Designing a nanobody against a NifX-family protein

The target is a predicted Fe-Mo cluster-binding protein of the NifX family, from Bacillota. The sequence shown may be a single domain of it.

Target sequence: MRVGFASTDGIVINEHFGHAKYWEIYDIGTELSLVETRMVRAGCNCHDPSLFEEMLNVLSDCKALFVSKIGKEAAQFVAQKGIRIFEAAGDIEEIGRVIIEQEILDEVT

Starting nanobody (VHH, 114 residues): QVQLVESGGGLVQAEGSLRLSCLVSGDFSDPVYMGWYRQAPGKQREFVARILRNGRIQYADSVRGRFTISKDNSKKTLYLQMGSLQPEDTAVYYCRLHEDDEYWGQGTQVTVSS

Here is the predicted structure of the unmutated complex.
Amino acid sequence: MRVGFASTDGIVINEHFGHAKYWEIYDIGTELSLVETRMVRAGCNCHDPSLFEEMLNVLSDCKALFVSKIGKEAAQFVAQKGIRIFEAAGDIEEIGRVIIEQEILDEVT
Amino acid sequence: QVQLVESGGGLVQAEGSLRLSCLVSGDFSDPVYMGWYRQAPGKQREFVARILRNGRIQYADSVRGRFTISKDNSKKTLYLQMGSLQPEDTAVYYCRLHEDDEYWGQGTQVTVSS
């Protein structure tokens, strides 16, 4: 399962969805594995719908995204694209371990 | 500006070893990370290993246990020690530095024969 973490330094989840320029892409299975860092065109807190579509096209292979904060309208837009969105902060590797141990992204419906 | 020059590539038999070097020159202060990527013919460039600003080291699953990344700040050099090489490790290996911008080297060819 592929996921994205919004991060400025590759260590912690620390970016609001609207400001997140860099995304750390991981594959989650029995372990957390870094795939790459992707860059998206992030605005200056813009609400331009075409910017959101552009961003999600770059992240389209992700099943879930993790950000420090996301607004209600943006969260609805991400969910309409079939992508799960989570608010979390802290160390990516610790959060990834929790995701695996607690089966957060496993299908439960 | 920052310039990256890779060296140490070549032809090696399977199970062999190589050490890649990346000399970094120019003005940089505190990179977010430095790392190695590779691109095999007909494939997308893929992550191999990196050292993050806090000293954390990450490896791709395919190389974990066989490759070791290190750096020498006094020589401004990043290293990749590659052991137990297999034919699927054949690729052009690129050095990368990320600070405000992303910088890439020209690449060094590694060819592993069976």

Residues are numbered sequentially along each chain, not by an antibody scheme. The site on the target spans strand residues Y22, E24, Y26, S33 to T37 and M39, loop residues T8 to I11, K21 and D91, and E93 in a helix. All structures and effects on binding here are a prediction model's estimates, not measurements.

Every mutation is in the binder. Each design is made from the current lead, the best design so far, and compared with it.

Problem: In the starting binder's CDR3, H98 rests against target Y22, which E102 only grazes. True or false: relative to the start, H98->I with E102->Q would favor binding.

Solution: True; predicted binding improves greatly, and this design becomes the current lead. I98 touches target Y22 and T37, and Q102 meets target M39. Binder Y33 now reaches target T37, while binder Y37 contacts target E36 and hydrogen-bonds to the backbone of T37. Isoleucine may fit the strands better, and glutamine removes a negative charge near a largely acidic site, but the credit cannot be divided.

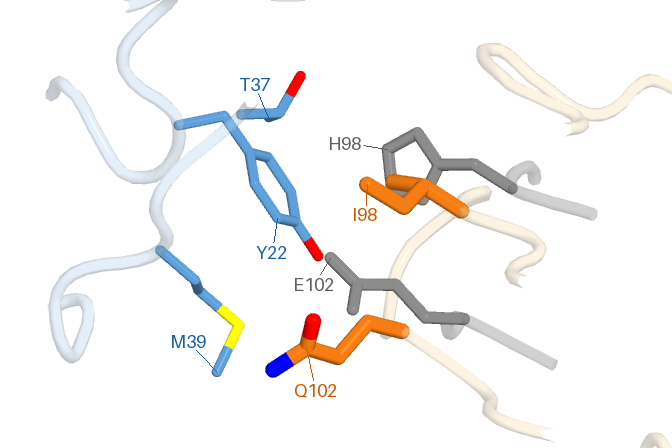
H98->I and E102->Q beside target Y22, T37 and M39, with old side chains gray, new ones orange and target residues blue. Dashes in these pictures mark polar contacts in a single prediction; the discussion ignores those that don't recur across predictions.

Problem: R50 in CDR2 forms a salt bridge with target E24, hydrogen-bonds to T37 and leans on L34. Binder Q102 touches target M39. Would R50->F with Q102->L hurt the binder's grip?

Solution: Yes, predicted binding is far weaker, and the model cannot place the binder reliably. Phenylalanine supplies neither the charge nor the hydrogen bond of arginine, a plausible cause, although Q102->L may contribute.

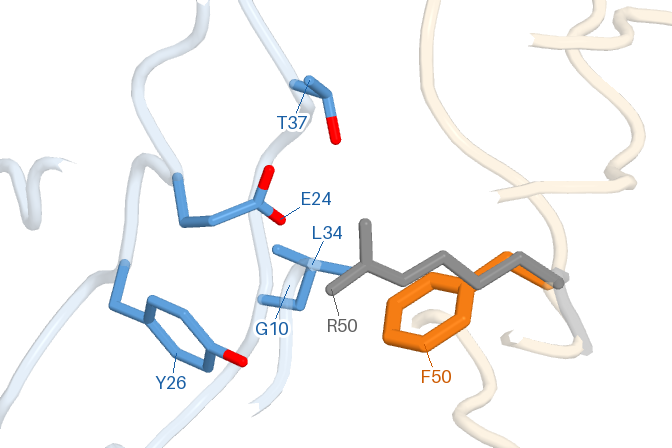
R50->F, laid onto the earlier design's pose, with target E24, L34 and T37.

Problem: Y33 in CDR1 lies against target T37, and I98 in CDR3 against target Y22 and T37. Describe the change in predicted affinity from Y33->I with I98->L.

Solution: Predicted affinity falls sharply, and no dependable pose emerges. Both replacements are hydrophobic, so side-chain shape around target T37 may matter, but either mutation could be responsible.

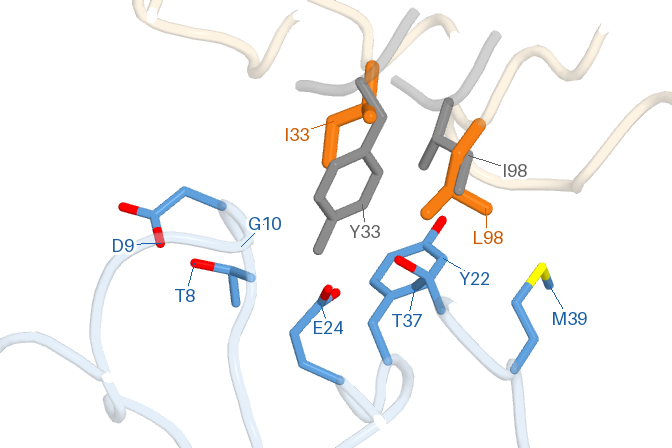
Y33->I and I98->L near target D9, Y22 and T37.

Problem: V32 in CDR1 sits against D9 in a target loop. What consequence does V32->A have for binding?

Solution: Predicted binding becomes stronger, and V32->A joins the current lead. A32 still touches target D9. Binder Y33 gains a hydrogen bond to target T37, binder D101 a salt bridge with target K21, and binder Q102 a contact with target Y22. The smaller side chain probably lets the binder settle more closely.

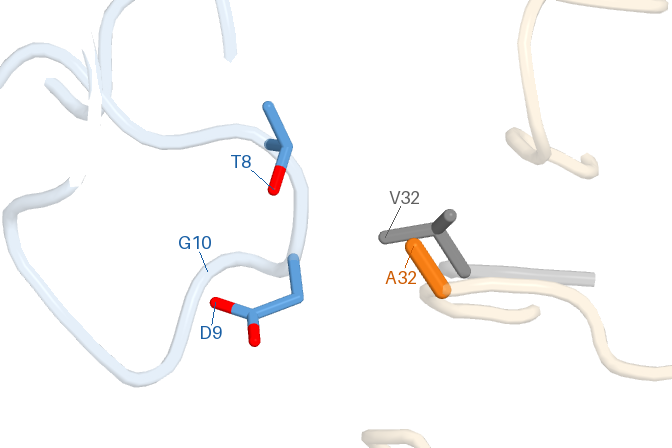
V32->A beside target T8, D9 and G10.

Problem: Binder A32 now presents just a methyl group to target D9. Would A32->E strengthen the grip?

Solution: No, the predicted grip is much weaker, with no reliable placement of the binder. Glutamate brings bulk and a negative charge next to an aspartate, so crowding and repulsion are both likely.

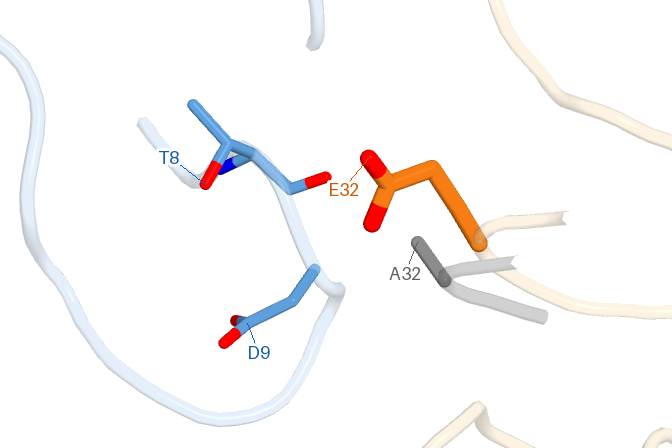
A32->E beside target T8 and D9.

Problem: L52 in CDR2 nestles against target G10 and I11. True or false: relative to the current lead, L52->F would favor binding.

Solution: False; it is predicted to disfavor binding strongly. F52 touches the same residues, but binder Q58 loses contact with target L34, and binder Q102 with target Y22. The larger ring may shift the binder enough to loosen distant contacts.

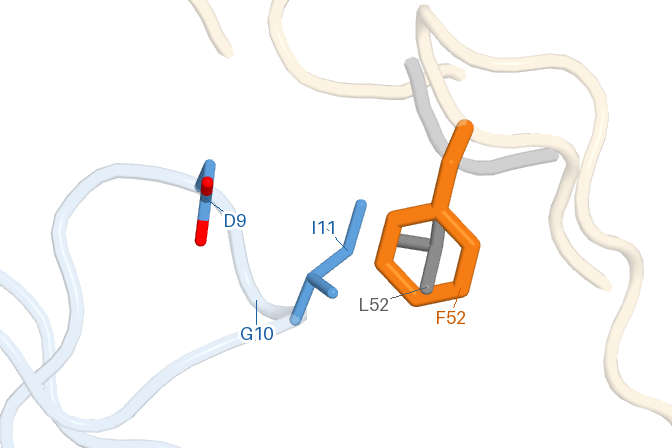
L52->F against target D9, G10 and I11.

Problem: Binder I98 spans target Y22 and T37. Would I98->V hurt the grip?

Solution: Yes, modelled binding weakens greatly. V98 keeps target Y22 but no longer reaches T37. Binder Y37 loses its hydrogen bond to that threonine's backbone, and binder L52 and Q58 part from target G10 and L34, respectively. Valine is only one carbon smaller, which suggests that isoleucine's reach helps seat the whole interface.

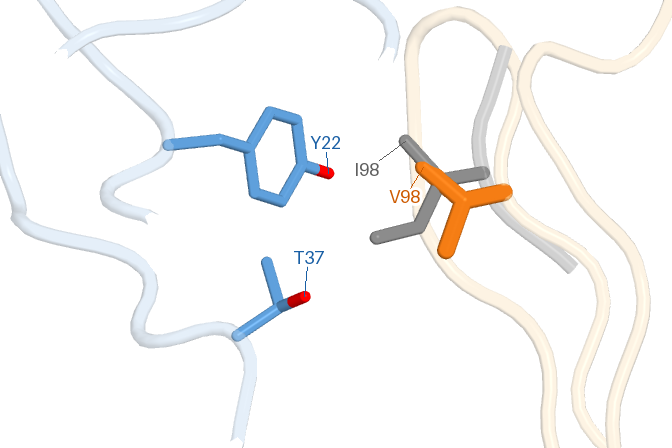
I98->V with target Y22 and T37.

Problem: In CDR2, R50 engages target E24, L34 and T37, while R56 forms salt bridges with target D91 and E93. Describe the change in predicted affinity from R50->Y with R56->I.

Solution: Predicted affinity drops steeply, and the binder's position becomes uncertain. Neutral side chains probably leave these acidic residues without good partners, though the share of each mutation is unknown.

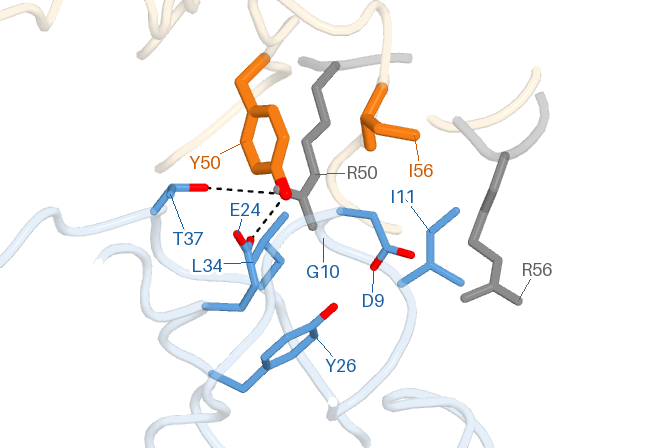
R50->Y and R56->I with target I11, E24, Y26, L34 and T37.

Problem: Binder R56 pairs with target D91 and E93, and D100 in CDR3 makes backbone hydrogen bonds with target K21 and Y22. What consequence does R56->G with D100->E have for binding?

Solution: Binding is expected to become much weaker. G56 makes no lasting contact with the target, and E100 keeps the bond to K21 but not to Y22. The missing salt bridges seem the larger loss, but this pair alone cannot establish that.

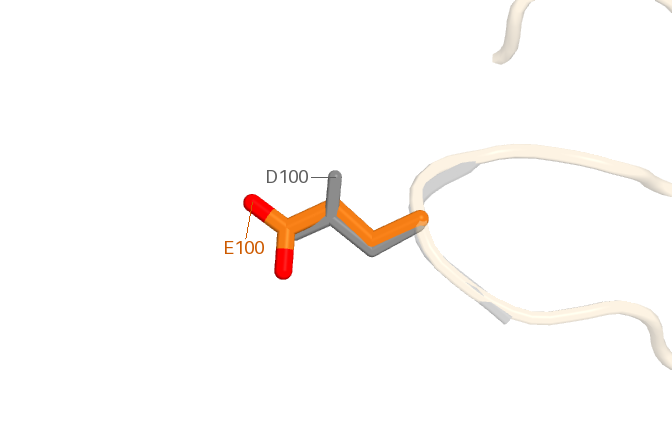
D100->E, with no target residue close enough to be drawn.

Problem: Besides its salt bridges to target D91 and E93, binder R56 lies along the E93 side chain. Would R56->H strengthen the grip?

Solution: No, the predicted grip weakens greatly. H56 hydrogen-bonds to target E93 but forms no salt bridge, and binder Q58 slips off target L34. Histidine is shorter and mostly uncharged at neutral pH, so it probably cannot serve both acids.

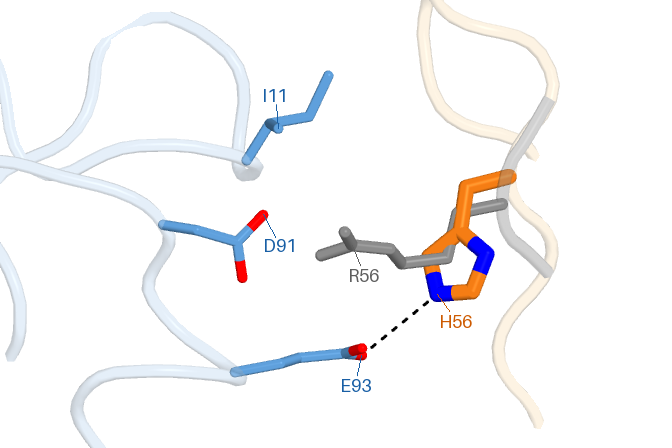
R56->H with target I11, D91 and E93.

Problem: Binder Y33 touches and hydrogen-bonds to target T37, while R53 in CDR2 only brushes target D9 and I11. True or false: relative to the current lead, Y33->G with R53->K would favor binding.

Solution: False; predicted binding is far poorer, and the model settles on no trustworthy pose. Lysine preserves the charge at a marginal contact, so removing the side chain at 33 is the likelier cause, though it is not tested alone.

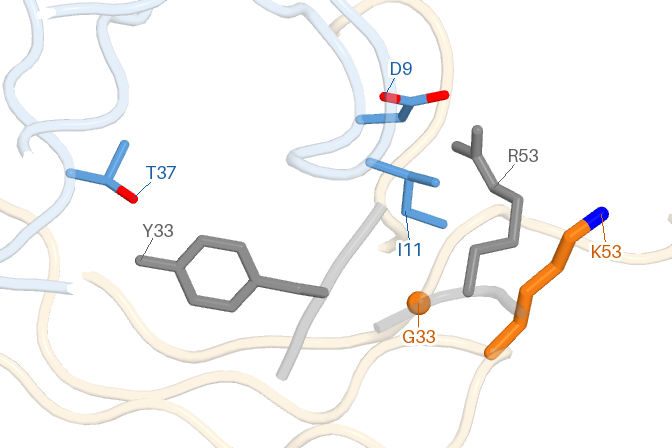
Y33->G and R53->K near target D9, I11 and T37.

Problem: Binder R56 bridges target D91 and E93. Would R56->G, this time by itself, hurt the grip?

Solution: Yes, computed binding is much weaker. G56 has no steady partner on the target, and binder Q58 loses its hydrogen bond to target E93. This mutation is thus enough for a large loss without D100->E. Together with the histidine result, it points to a need for a long, positive side chain.

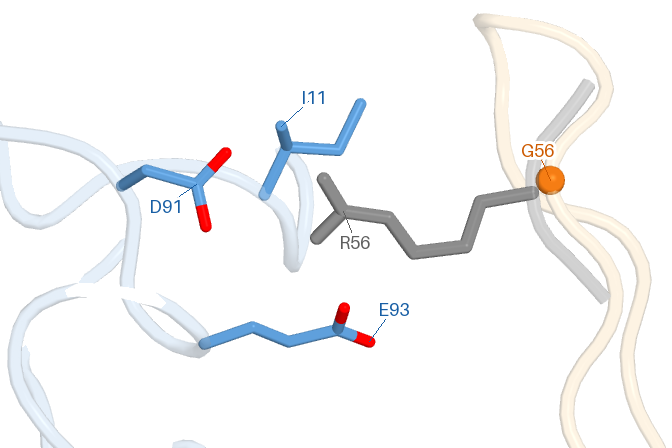
R56->G with target I11, D91 and E93.

Problem: Binder L52 covers the target loop at G10 and I11. Describe the change in predicted affinity from L52->P.

Solution: Predicted affinity falls a long way, and the binder cannot be positioned with confidence. Proline has less reach and may distort the CDR2 backbone. Since phenylalanine also fares badly, hydrophobic character alone appears insufficient here.

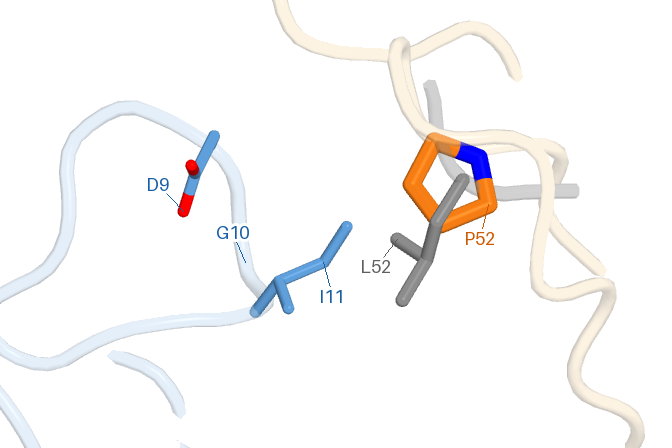
L52->P beside target D9, G10 and I11.

Problem: Binder A32 touches the negatively charged target D9. What consequence does A32->R have for binding?

Solution: Predicted binding becomes far weaker. R32 forms no salt bridge with target D9; it hydrogen-bonds to the backbone of T8 and lies against T8 and Y22. Meanwhile binder L52 loses target G10, and binder Q102 loses target Y22. With both charges faring badly and alanine beating valine, size seems to govern this position.

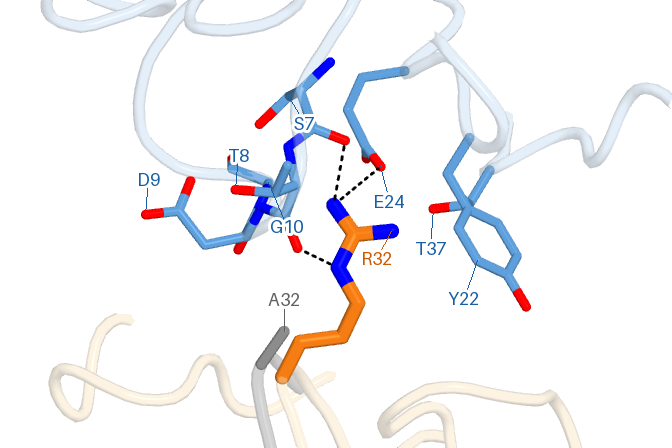
A32->R among target T8, D9 and Y22.

Problem: Binder Y33 rests on target T37 and shares a hydrogen bond with it. Would Y33->M strengthen the grip?

Solution: Yes, predicted binding strengthens, and Y33->M enters the current lead. M33 gives up the hydrogen bond but touches both target D9 and T37, and R96 in CDR3 gains contact with that threonine. A flexible, unbranched side chain may fit this space better than a ring, while still filling it as glycine cannot.

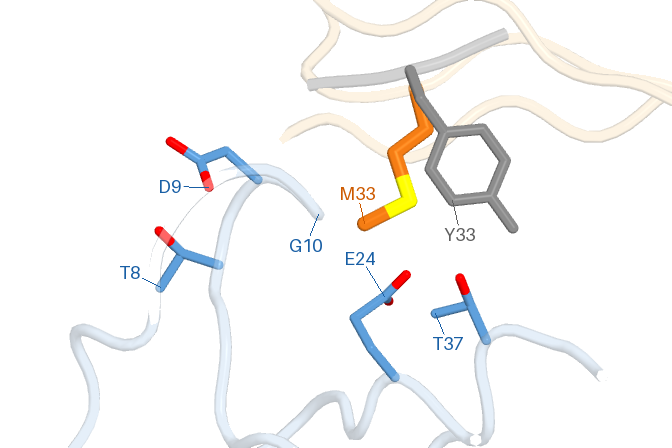
Y33->M with target D9, G10 and T37.

Problem: In CDR2, R50 holds target E24, L34 and T37, and N54 touches target I11. True or false: relative to the current lead, R50->K with N54->L would favor binding.

Solution: False; predicted binding is much worse, and no reliable pose is found. Lysine keeps the charge but may be unable to bond with E24 and T37 together, as arginine's broad tip does. N54->L could also be at fault.

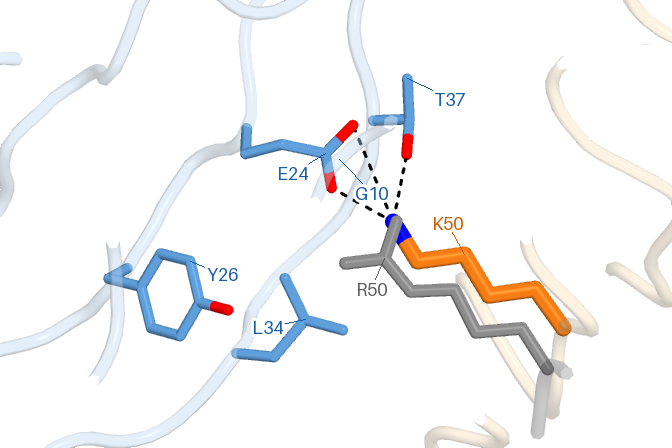
R50->K with target E24, L34 and T37.

The best design overall carries V32->A, Y33->M, H98->I and E102->Q. It is predicted to bind far better than the start, and its modelled interface is confident.

Final sequence: QVQLVESGGGLVQAEGSLRLSCLVSGDFSDPAMMGWYRQAPGKQREFVARILRNGRIQYADSVRGRFTISKDNSKKTLYLQMGSLQPEDTAVYYCRLIEDDQYWGQGTQVTVSS

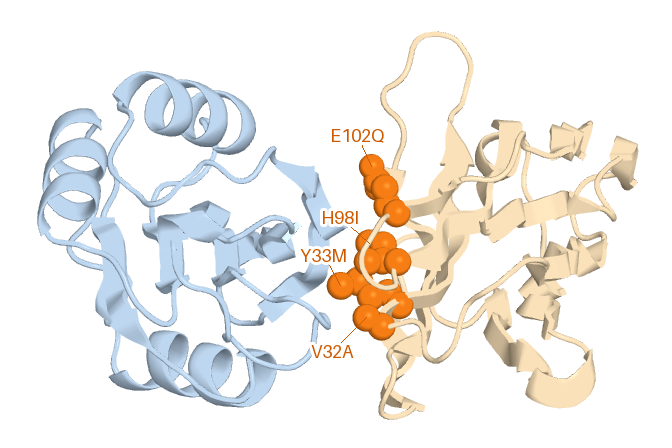
The final complex, with the target pale blue, the binder pale orange and side chains that differ from the start as orange spheres.

Against this target, the predictions favor arginines facing the acidic residues: binder R56 at target D91 and E93, and binder R50 at target E24. The case for R56 is direct, whereas R50 is only ever replaced alongside another mutation.

They also favor closely fitted nonpolar side chains: a small alanine at binder position 32 beside target D9, methionine at 33 between D9 and T37, leucine at 52 on G10 and I11, and isoleucine at 98 across Y22 and T37. Around these, the final model has binder Y37 and R96 bonding to the backbone of target T37, binder F47 on target L34, binder Q58 at target Y26, and binder D100, D101 and Q102 along target K21, Y22 and M39.

The predictions argue against large or charged residues at binder position 32, phenylalanine or proline at 52, shortening I98, and giving up either arginine.